Interviewer: What chemical problem does this site pose?

Designer: It mixes greasy side chains with charges of both signs, spread over strands and helices, so a binder must cover nonpolar surface without stranding polar groups. The target is a RelE/ParE family toxin of a type II toxin-antitoxin system from Chloroflexota. All structures and binding outcomes here are computed, not measured.

Interviewer: The target sequence is: MYQLKLTSRAQRQLDKLPAEDLGRIVAALQQLGGNPRPSGAKKLRGSIYRIRVGDWRIIYAVLDKDNLIIVGKIARRSKDTYDRMKDLF

The starting antibody Fv is: VH: QVQLVQSGAEVKKPGASVKVSCKGSGYTSNLYIFHWVRQAPGQRLEWIGEILLYNGVTRYNQKFKGRVTLTVDISASTAYMELSSLRSEDTAVYYCARSRLFNYEFDIWGQGTLVTVSS VL: DVVMTQSPLSLPVTPGEPASISCRSSQSLLTEILQNFLNWYLQKPGQSPQLLIYGASNRASGVPDRFSGSGSGTDFTLKISRVEAEDVGVYYCMQDLKYPLTFGQGTKVEIK

In silico complex, binder last:
């Protein structure tokens, strides 16, 4: 099992989720702890991955040596979602 | 103002169980983790486990697994810790503490509950 | 389990003087993203613990700037630049990288 932690940005985004999306997002985050690279995950670069949950994108880093997942962003899809990925972590 | 209020002190005999409550107030979100930490006299703080207020999912320190059960009453914003098969070395002050979901910075602590186990 | 070892365990201080507390972990707390997962708490007499420092070096909200944290990997230090009477109590380091979360033994700071 991997430990899951959120960046300050991701934490604020989680805090602001609409109630109807919250359950699915929290469940998806918890499932990453048991399976960091689920069959829907897209490797973006290095240790950084993305999964989709409905209209939402979750961008996270998998740190295998530390048994740790760090979630950098939780946001609705947009054409600019990945432009600033280097600053998420 | 945000606070965590715990139930009162308990005196128990070896082999009994104790259930400590921790009621949160001063916030409306349920996106918090409640942690339980104990401190025996003259000893270091010891993490017991955590429970997500949102959905009741738990993780336990393996040292206590099998003897501890964490639960929540989401509508009452109250977390519970039940410790069974008590021994004299379980005598400690038991704290609840709060962190944001998937975070382990304990920003608010309850006042502590003394549990005394004596024959 | 990650073992956290503090020194000294007792630290008598003179008000106005600096104080320094060491914390060592049995495993590196530095991750591949160059973050250290080490927190410091102060438990004042008769009170619950309160968060002072997170991420080895970041002061929690409301913590005076005389408190500073430093270190990386396995060796960490909490410094108080000028000790005040209100700073007495037991200081604990805690690691939050791996389960179970573990604390140091505590360092009791008291006025001599």
């Amino acid at each position: 099992m991997y430990q899951l932690k959120l960046t300050s940005r991701a934490q604020r985004q989680l805090d602001k989720l609409p109630a109807e999306d919250l359950g699915r997002i929290v469940a998806a985050l918890q499932q990453l702890g048991g399976n960091p690279r689920p069959s829907g995950a897209k490797k973006l670069r290095g240790s950084i991955y993305r999964i989709r949950v409905g209209d939402w994108r979750i961008i996270y880093a998998v740190l295998d040596k530390d048994n740790l997942i760090i979630v950098g962003k939780i946001a609705r899809r947009s054409k600019d979602t990945y432009d600033r990925m280097k600053d998420l972590f | 103002q945000v606070q965590l209020v715990q139930s009162g002190a308990e005196v128990k005999k070896p082999g009994a169980s104790v259930k400590v409550s921790c009621k949160g107030s001063g916030y409306t979100s349920n996106l918090y983790i409640f942690h339980w930490v104990r401190q025996a006299p003259g000893q270091r703080l010891e993490w017991i486990g955590e429970i997500l207020l949102y959905n009741g999912v738990t993780r336990y320190n393996q040292k206590f697994k099998g003897r501890v059960t964490l639960t929540v009453d989401i509508s009452a914003s109250t977390a519970y810790m039940e410790l069974s098969s008590l021994r004299s070395e379980d005598t400690a002050v038991y704290y609840c503490a709060r962190s944001r979901l998937f975070n382990y910075e304990f920003d608010i602590w309850g006042q502590g509950t003394l549990v005394t186990v004596s024959s | 389990d990650v073992v956290m070892t503090q020194s000294p365990l007792s630290l008598p201080v003179t008000p106005g003087e600096p104080a320094s507390i060491s914390c060592r972990s049995s495993q590196s707390l530095l991750t591949e993203i160059l973050q250290n997962f080490l927190n410091w708490y102060l438990q004042k007499p008769g009170q619950s613990p309160q968060l002072l420092i997170y991420g080895a070096s970041n002061r929690a909200s409301g913590v005076p700037d005389r408190f500073s944290g430093s270190g990386s990997g396995t060796d960490f230090t909490l410094k108080i630049s000028r000790v005040e009477a209100e700073d007495v109590g037991v200081y604990y380091c805690m690691q939050d990288l791996k389960y179970p979360l573990t604390f140091g033994q505590g360092t009791k700071v008291e006025i001599k």

How do we tell the residues apart?

Designer: H: and L: mark the binder's heavy and light chains, each numbered sequentially, and residues without a prefix belong to the target. Each candidate is compared with the parent, the best design so far.

Interviewer: What happens with H:Tyr104 to Thr in CDR-H3, together with L:Asp96 to Leu in CDR-L3?

Designer: The candidate ranks worse. In the parent, H:Tyr104 lies against Gln3 and Lys5 on a target strand, while L:Asp96 makes a salt bridge and a backbone hydrogen bond with Lys5. Threonine only grazes that lysine, and leucine keeps just the backbone bond. Either substitution could be responsible.

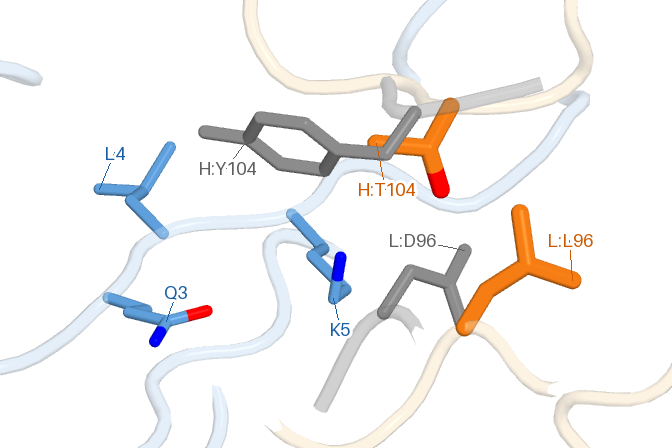
H:Tyr104 to Thr and L:Asp96 to Leu near Gln3, Leu4 and Lys5, with old side chains gray, new ones orange and target residues blue. In every panel, a dashed line is a polar contact in that particular model; the text goes by what most predictions agree on, which may be fewer bonds.

Interviewer: And L:Asp96 to Tyr on its own?

Designer: Computed binding goes down. The backbone bond survives, but a neutral ring cannot form the salt bridge with Lys5. H:Tyr104 also loses contact with Gln3, so both charge and bulk may matter.

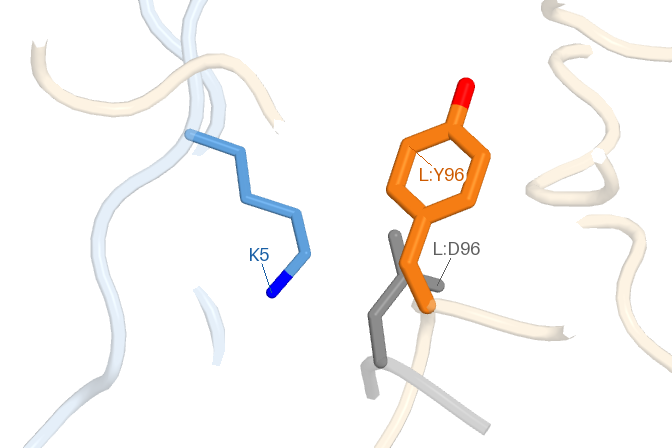
L:Asp96 to Tyr beside target Lys5.

Interviewer: What about H:Val57 to Ile in CDR-H2, with H:Tyr104 to Arg?

Designer: It ranks about the same. Isoleucine gives up valine's faint contact with Gln30, and arginine puts a positive charge near Lys5. Meanwhile, H:Asn103 gains a hydrogen bond to the Leu6 backbone as H:Phe102 loses one. These effects may offset each other, and the parent stays.

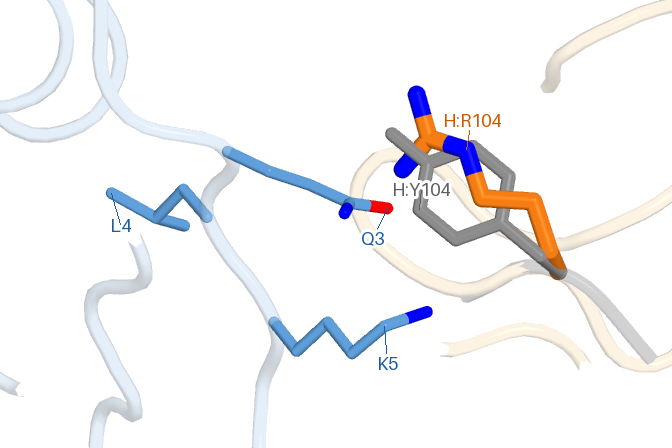
H:Tyr104 to Arg near target Gln3, Leu4 and Lys5.

Interviewer: How does L:Asp96 to Ala fare?

Designer: It is predicted to bind worse. Again the backbone bond to Lys5 remains and the salt bridge goes. Since both small and large neutral replacements lose ground, the missing carboxylate is a likelier cause than crowding.

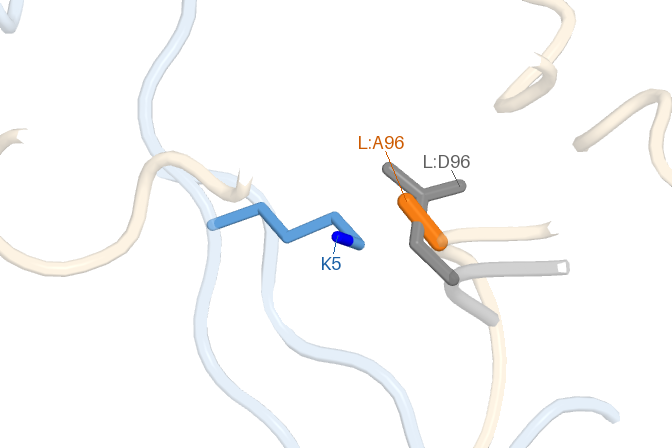
L:Asp96 to Ala beside target Lys5.

Interviewer: In CDR-L1, what does L:Ile33 to Leu do?

Designer: It brings a predicted gain and becomes the parent. Leucine keeps isoleucine's contacts with Leu63 and Ile70 and also reaches Phe89. The two side chains are isomers, so moving the branch away from the backbone probably fits this nonpolar patch better.

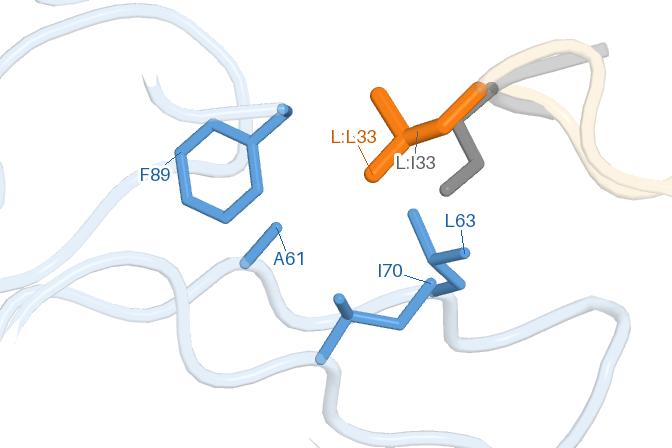
L:Ile33 to Leu among target Ala61, Leu63, Ile70 and Phe89.

Interviewer: From there, L:Leu33 to Tyr with L:Leu97 to Thr in CDR-L3?

Designer: Computed binding is essentially unchanged. Tyrosine holds Leu63 and Phe89 but trades Ile70 for Ala61. L:Thr97 settles against Asp66, while L:Thr31 loses its contact there. Contacts seem to be exchanged more than added, and neither substitution is kept.

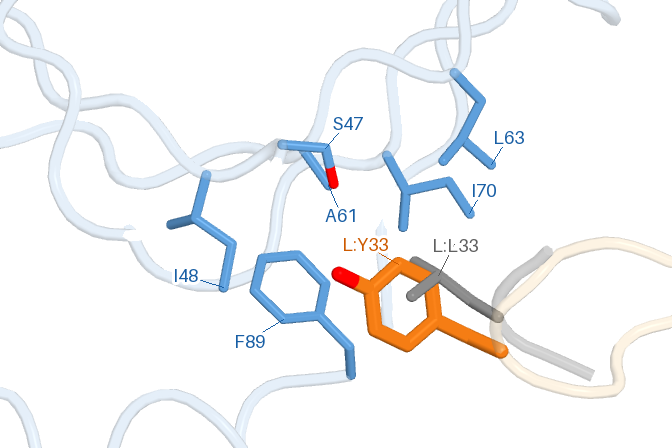
L:Leu33 to Tyr with target residues including Ala61, Leu63, Ile70 and Phe89.

Interviewer: What about H:Arg100 to Leu in CDR-H3?

Designer: That is a predicted loss. Arginine rests against Gln11 and pairs with Asp15 on a target helix. Leucine preserves the Gln11 contact but offers the acid nothing, which suggests that the positive charge is useful here.

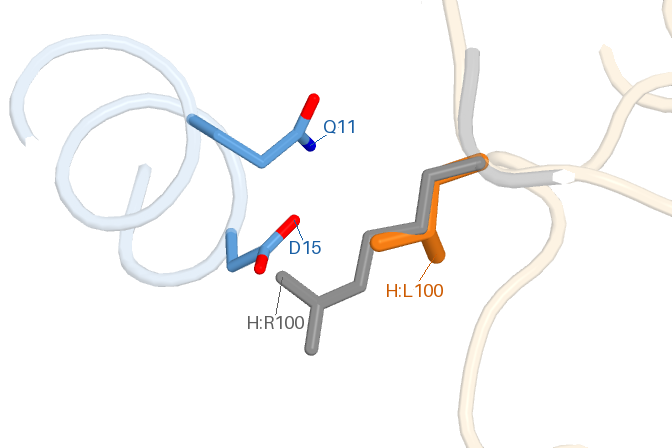
H:Arg100 to Leu near target Gln11 and Asp15.

Interviewer: And L:Leu97 to Ile?

Designer: The ranking holds steady, so the parent stays. Leucine only brushes Gln3, Lys5 and Leu68, whereas isoleucine sits against Asp66. A hydrocarbon beside a charged residue plausibly earns little.

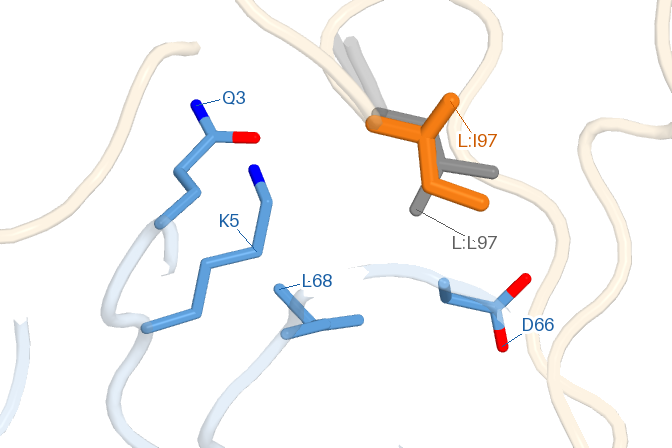
L:Leu97 to Ile among target Gln3, Lys5, Asp66 and Leu68.

Interviewer: In the same loop, what comes of L:Tyr99 to His?

Designer: It is predicted to bind about as well, and is not carried forward. Histidine stays against Gln3 and adds a hydrogen bond to it. However, L:Phe37 leaves Leu68 and L:Asp96 loses its salt bridge with Lys5, which may cancel the benefit.

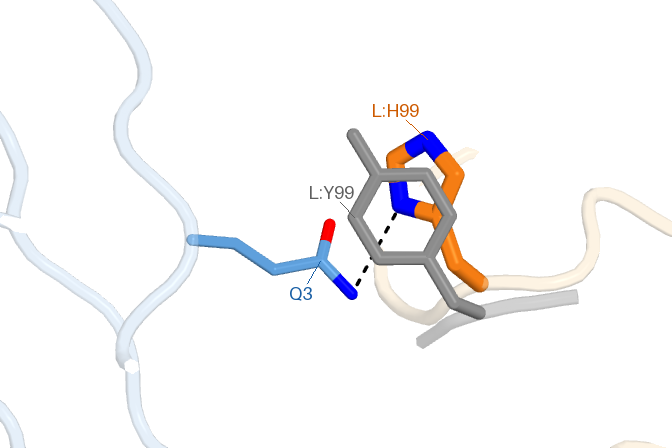
L:Tyr99 to His beside target Gln3.

Interviewer: How about L:Gln35 to Met in CDR-L1?

Designer: The candidate ranks level with the parent, which stays. Methionine lies against Ile70, which glutamine scarcely reaches. That looks like a good nonpolar match, and the contacts do not explain why it brings no gain.

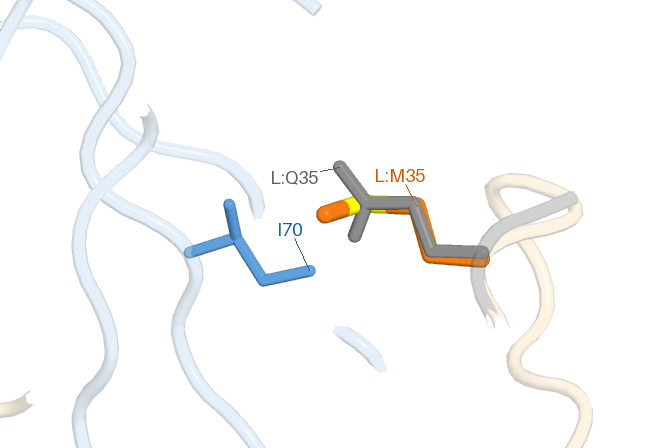
L:Gln35 to Met beside target Ile70.

Interviewer: What does H:Tyr104 to Ser do?

Designer: Computed binding goes up, making this the new parent. The ring's contacts with Gln3 and Lys5 give way to a hydrogen bond with Lys5, and neighboring H:Asn103 bonds to the Leu6 backbone. A small polar residue may let the loop sit better along the strand. The earlier threonine is similar, but it made no such bond and came with the loss of L:Asp96.

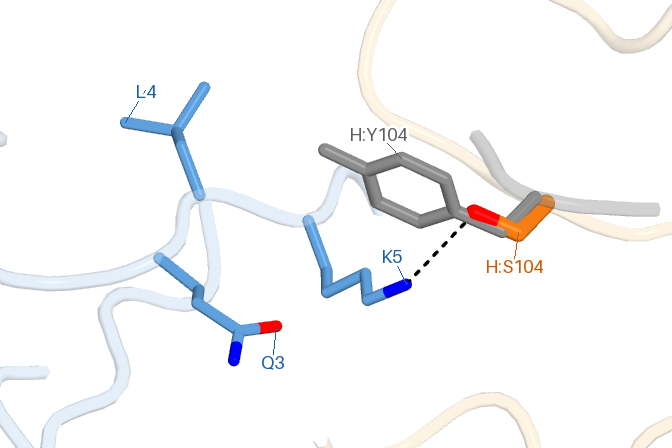
H:Tyr104 to Ser near target Gln3, Leu4 and Lys5.

Interviewer: And next door, H:Asn103 to Asp?

Designer: It ranks worse. The bond to the Leu6 backbone disappears, leaving aspartate in marginal contact with Lys5. Asparagine's amide can donate a hydrogen bond and a carboxylate cannot, which probably explains the loss. A new bond from H:Tyr54 to the Gly23 backbone does not make up for it.

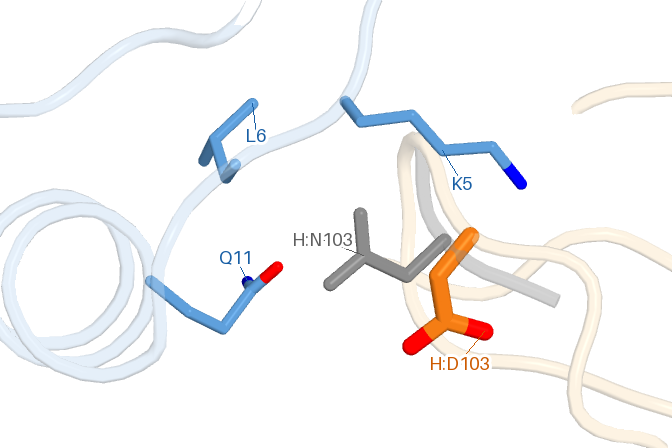
H:Asn103 to Asp near target Lys5, Leu6 and Gln11.

Interviewer: What happens with H:Phe102 to Met plus H:Ser104 to Trp?

Designer: The pair is predicted to bind worse. Phenylalanine spans strand residues Leu4 and Leu6 and helix residues Leu29 and Gln30, while methionine reaches only Lys5 and Leu6. Tryptophan leans on Lys5 without serine's hydrogen bond. H:Leu101 also loses Val26 and H:Asn103 its backbone bond, although H:Tyr54 gains contact with Gly23. The whole loop seems disturbed, and neither substitution can be blamed alone.

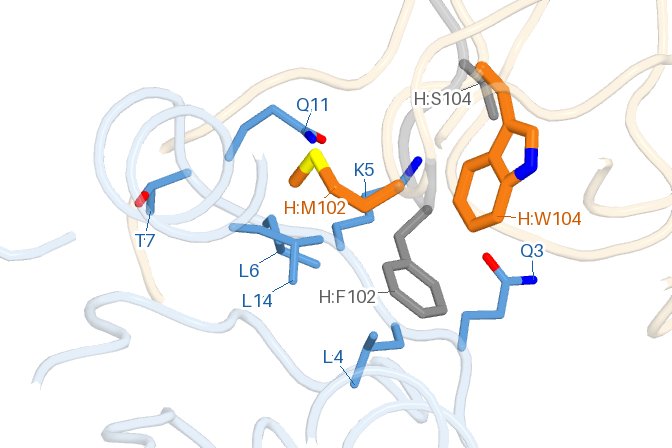
H:Phe102 to Met and H:Ser104 to Trp with target residues including Leu4, Lys5 and Leu6.

Interviewer: How about H:Ile33 to Ser in CDR-H1, with L:Tyr99 to Leu?

Designer: This candidate ranks better, and both substitutions enter the parent. Neither isoleucine nor serine at H:33 touches the target steadily, and leucine lies against Gln3 as tyrosine does. The differences appear elsewhere: H:Tyr54 bonds to the Gly23 backbone, H:Arg59 bonds to Gln3, and L:Leu97 meets Asp66. L:Glu32 loses a backbone bond to Asp66 but also escapes its like charge. Smaller side chains may let the loops resettle, though their separate effects are unknown.

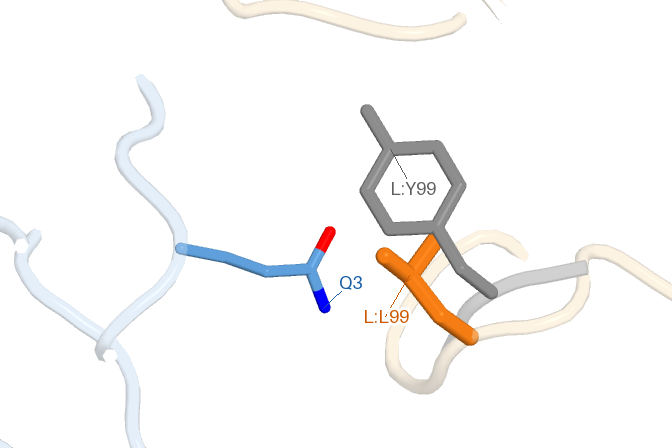
L:Tyr99 to Leu beside target Gln3.

Interviewer: And L:Glu32 to Ser in CDR-L1, with L:Lys98 to Arg in CDR-L3?

Designer: Predicted binding hardly moves, so the parent stays. Serine retains little of glutamate's contact with Leu63, and arginine makes the same salt bridge to Asp66 as lysine. Either positive side chain appears able to serve.

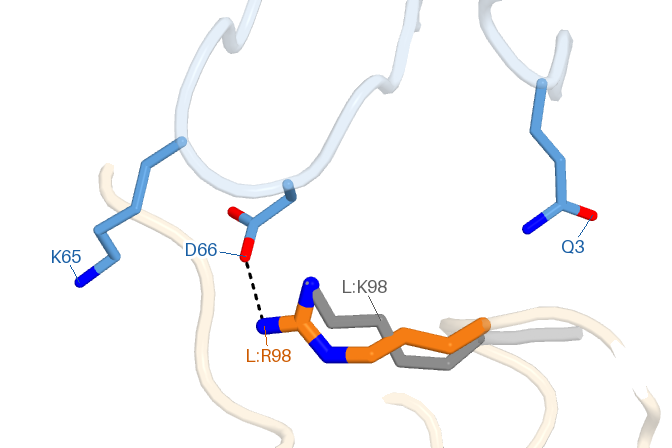
L:Lys98 to Arg near target Gln3, Lys65 and Asp66.

Interviewer: Which design ranks best overall?

Designer: The one combining L:Ile33 to Leu, H:Tyr104 to Ser, H:Ile33 to Ser and L:Tyr99 to Leu. It is predicted to bind far better than the start, with a confidently modelled interface.

Its sequence is: VH: QVQLVQSGAEVKKPGASVKVSCKGSGYTSNLYSFHWVRQAPGQRLEWIGEILLYNGVTRYNQKFKGRVTLTVDISASTAYMELSSLRSEDTAVYYCARSRLFNSEFDIWGQGTLVTVSS VL: DVVMTQSPLSLPVTPGEPASISCRSSQSLLTELLQNFLNWYLQKPGQSPQLLIYGASNRASGVPDRFSGSGSGTDFTLKISRVEAEDVGVYYCMQDLKLPLTFGQGTKVEIK

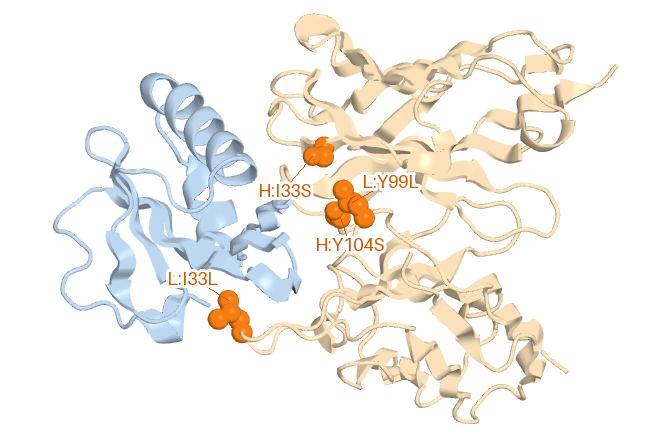
The whole final complex, with the target pale blue, the binder pale orange and side chains that differ from the start as orange spheres.

Interviewer: What does this target want from a binder?

Designer: The predictions favor nonpolar cover in two regions. In one, aromatic H:Phe102 sits among Leu4, Leu6 and Leu29, with H:Leu31, H:Tyr54 and H:Leu101 covering nearby helix residues. In the other, L:Leu33 fits Leu63, Ile70 and Phe89.

Along the strand, they favor small, polar serine at H:104, a hydrogen bond donor at H:103 and aspartate at L:96, with leucine at L:99 when paired with serine at H:33. H:Asn55 and H:Arg59 bond to Gln30 and Gln3 respectively, and a positive residue at L:98 pairs with Asp66. Arginine is preferred to leucine at H:100, although its salt bridge and that of L:Asp96 are absent from the final model, so charge pairing remains an inferred explanation.

The predictions argue against neutralizing those two positions, putting an acid at H:103, or combining methionine at H:102 with tryptophan at H:104.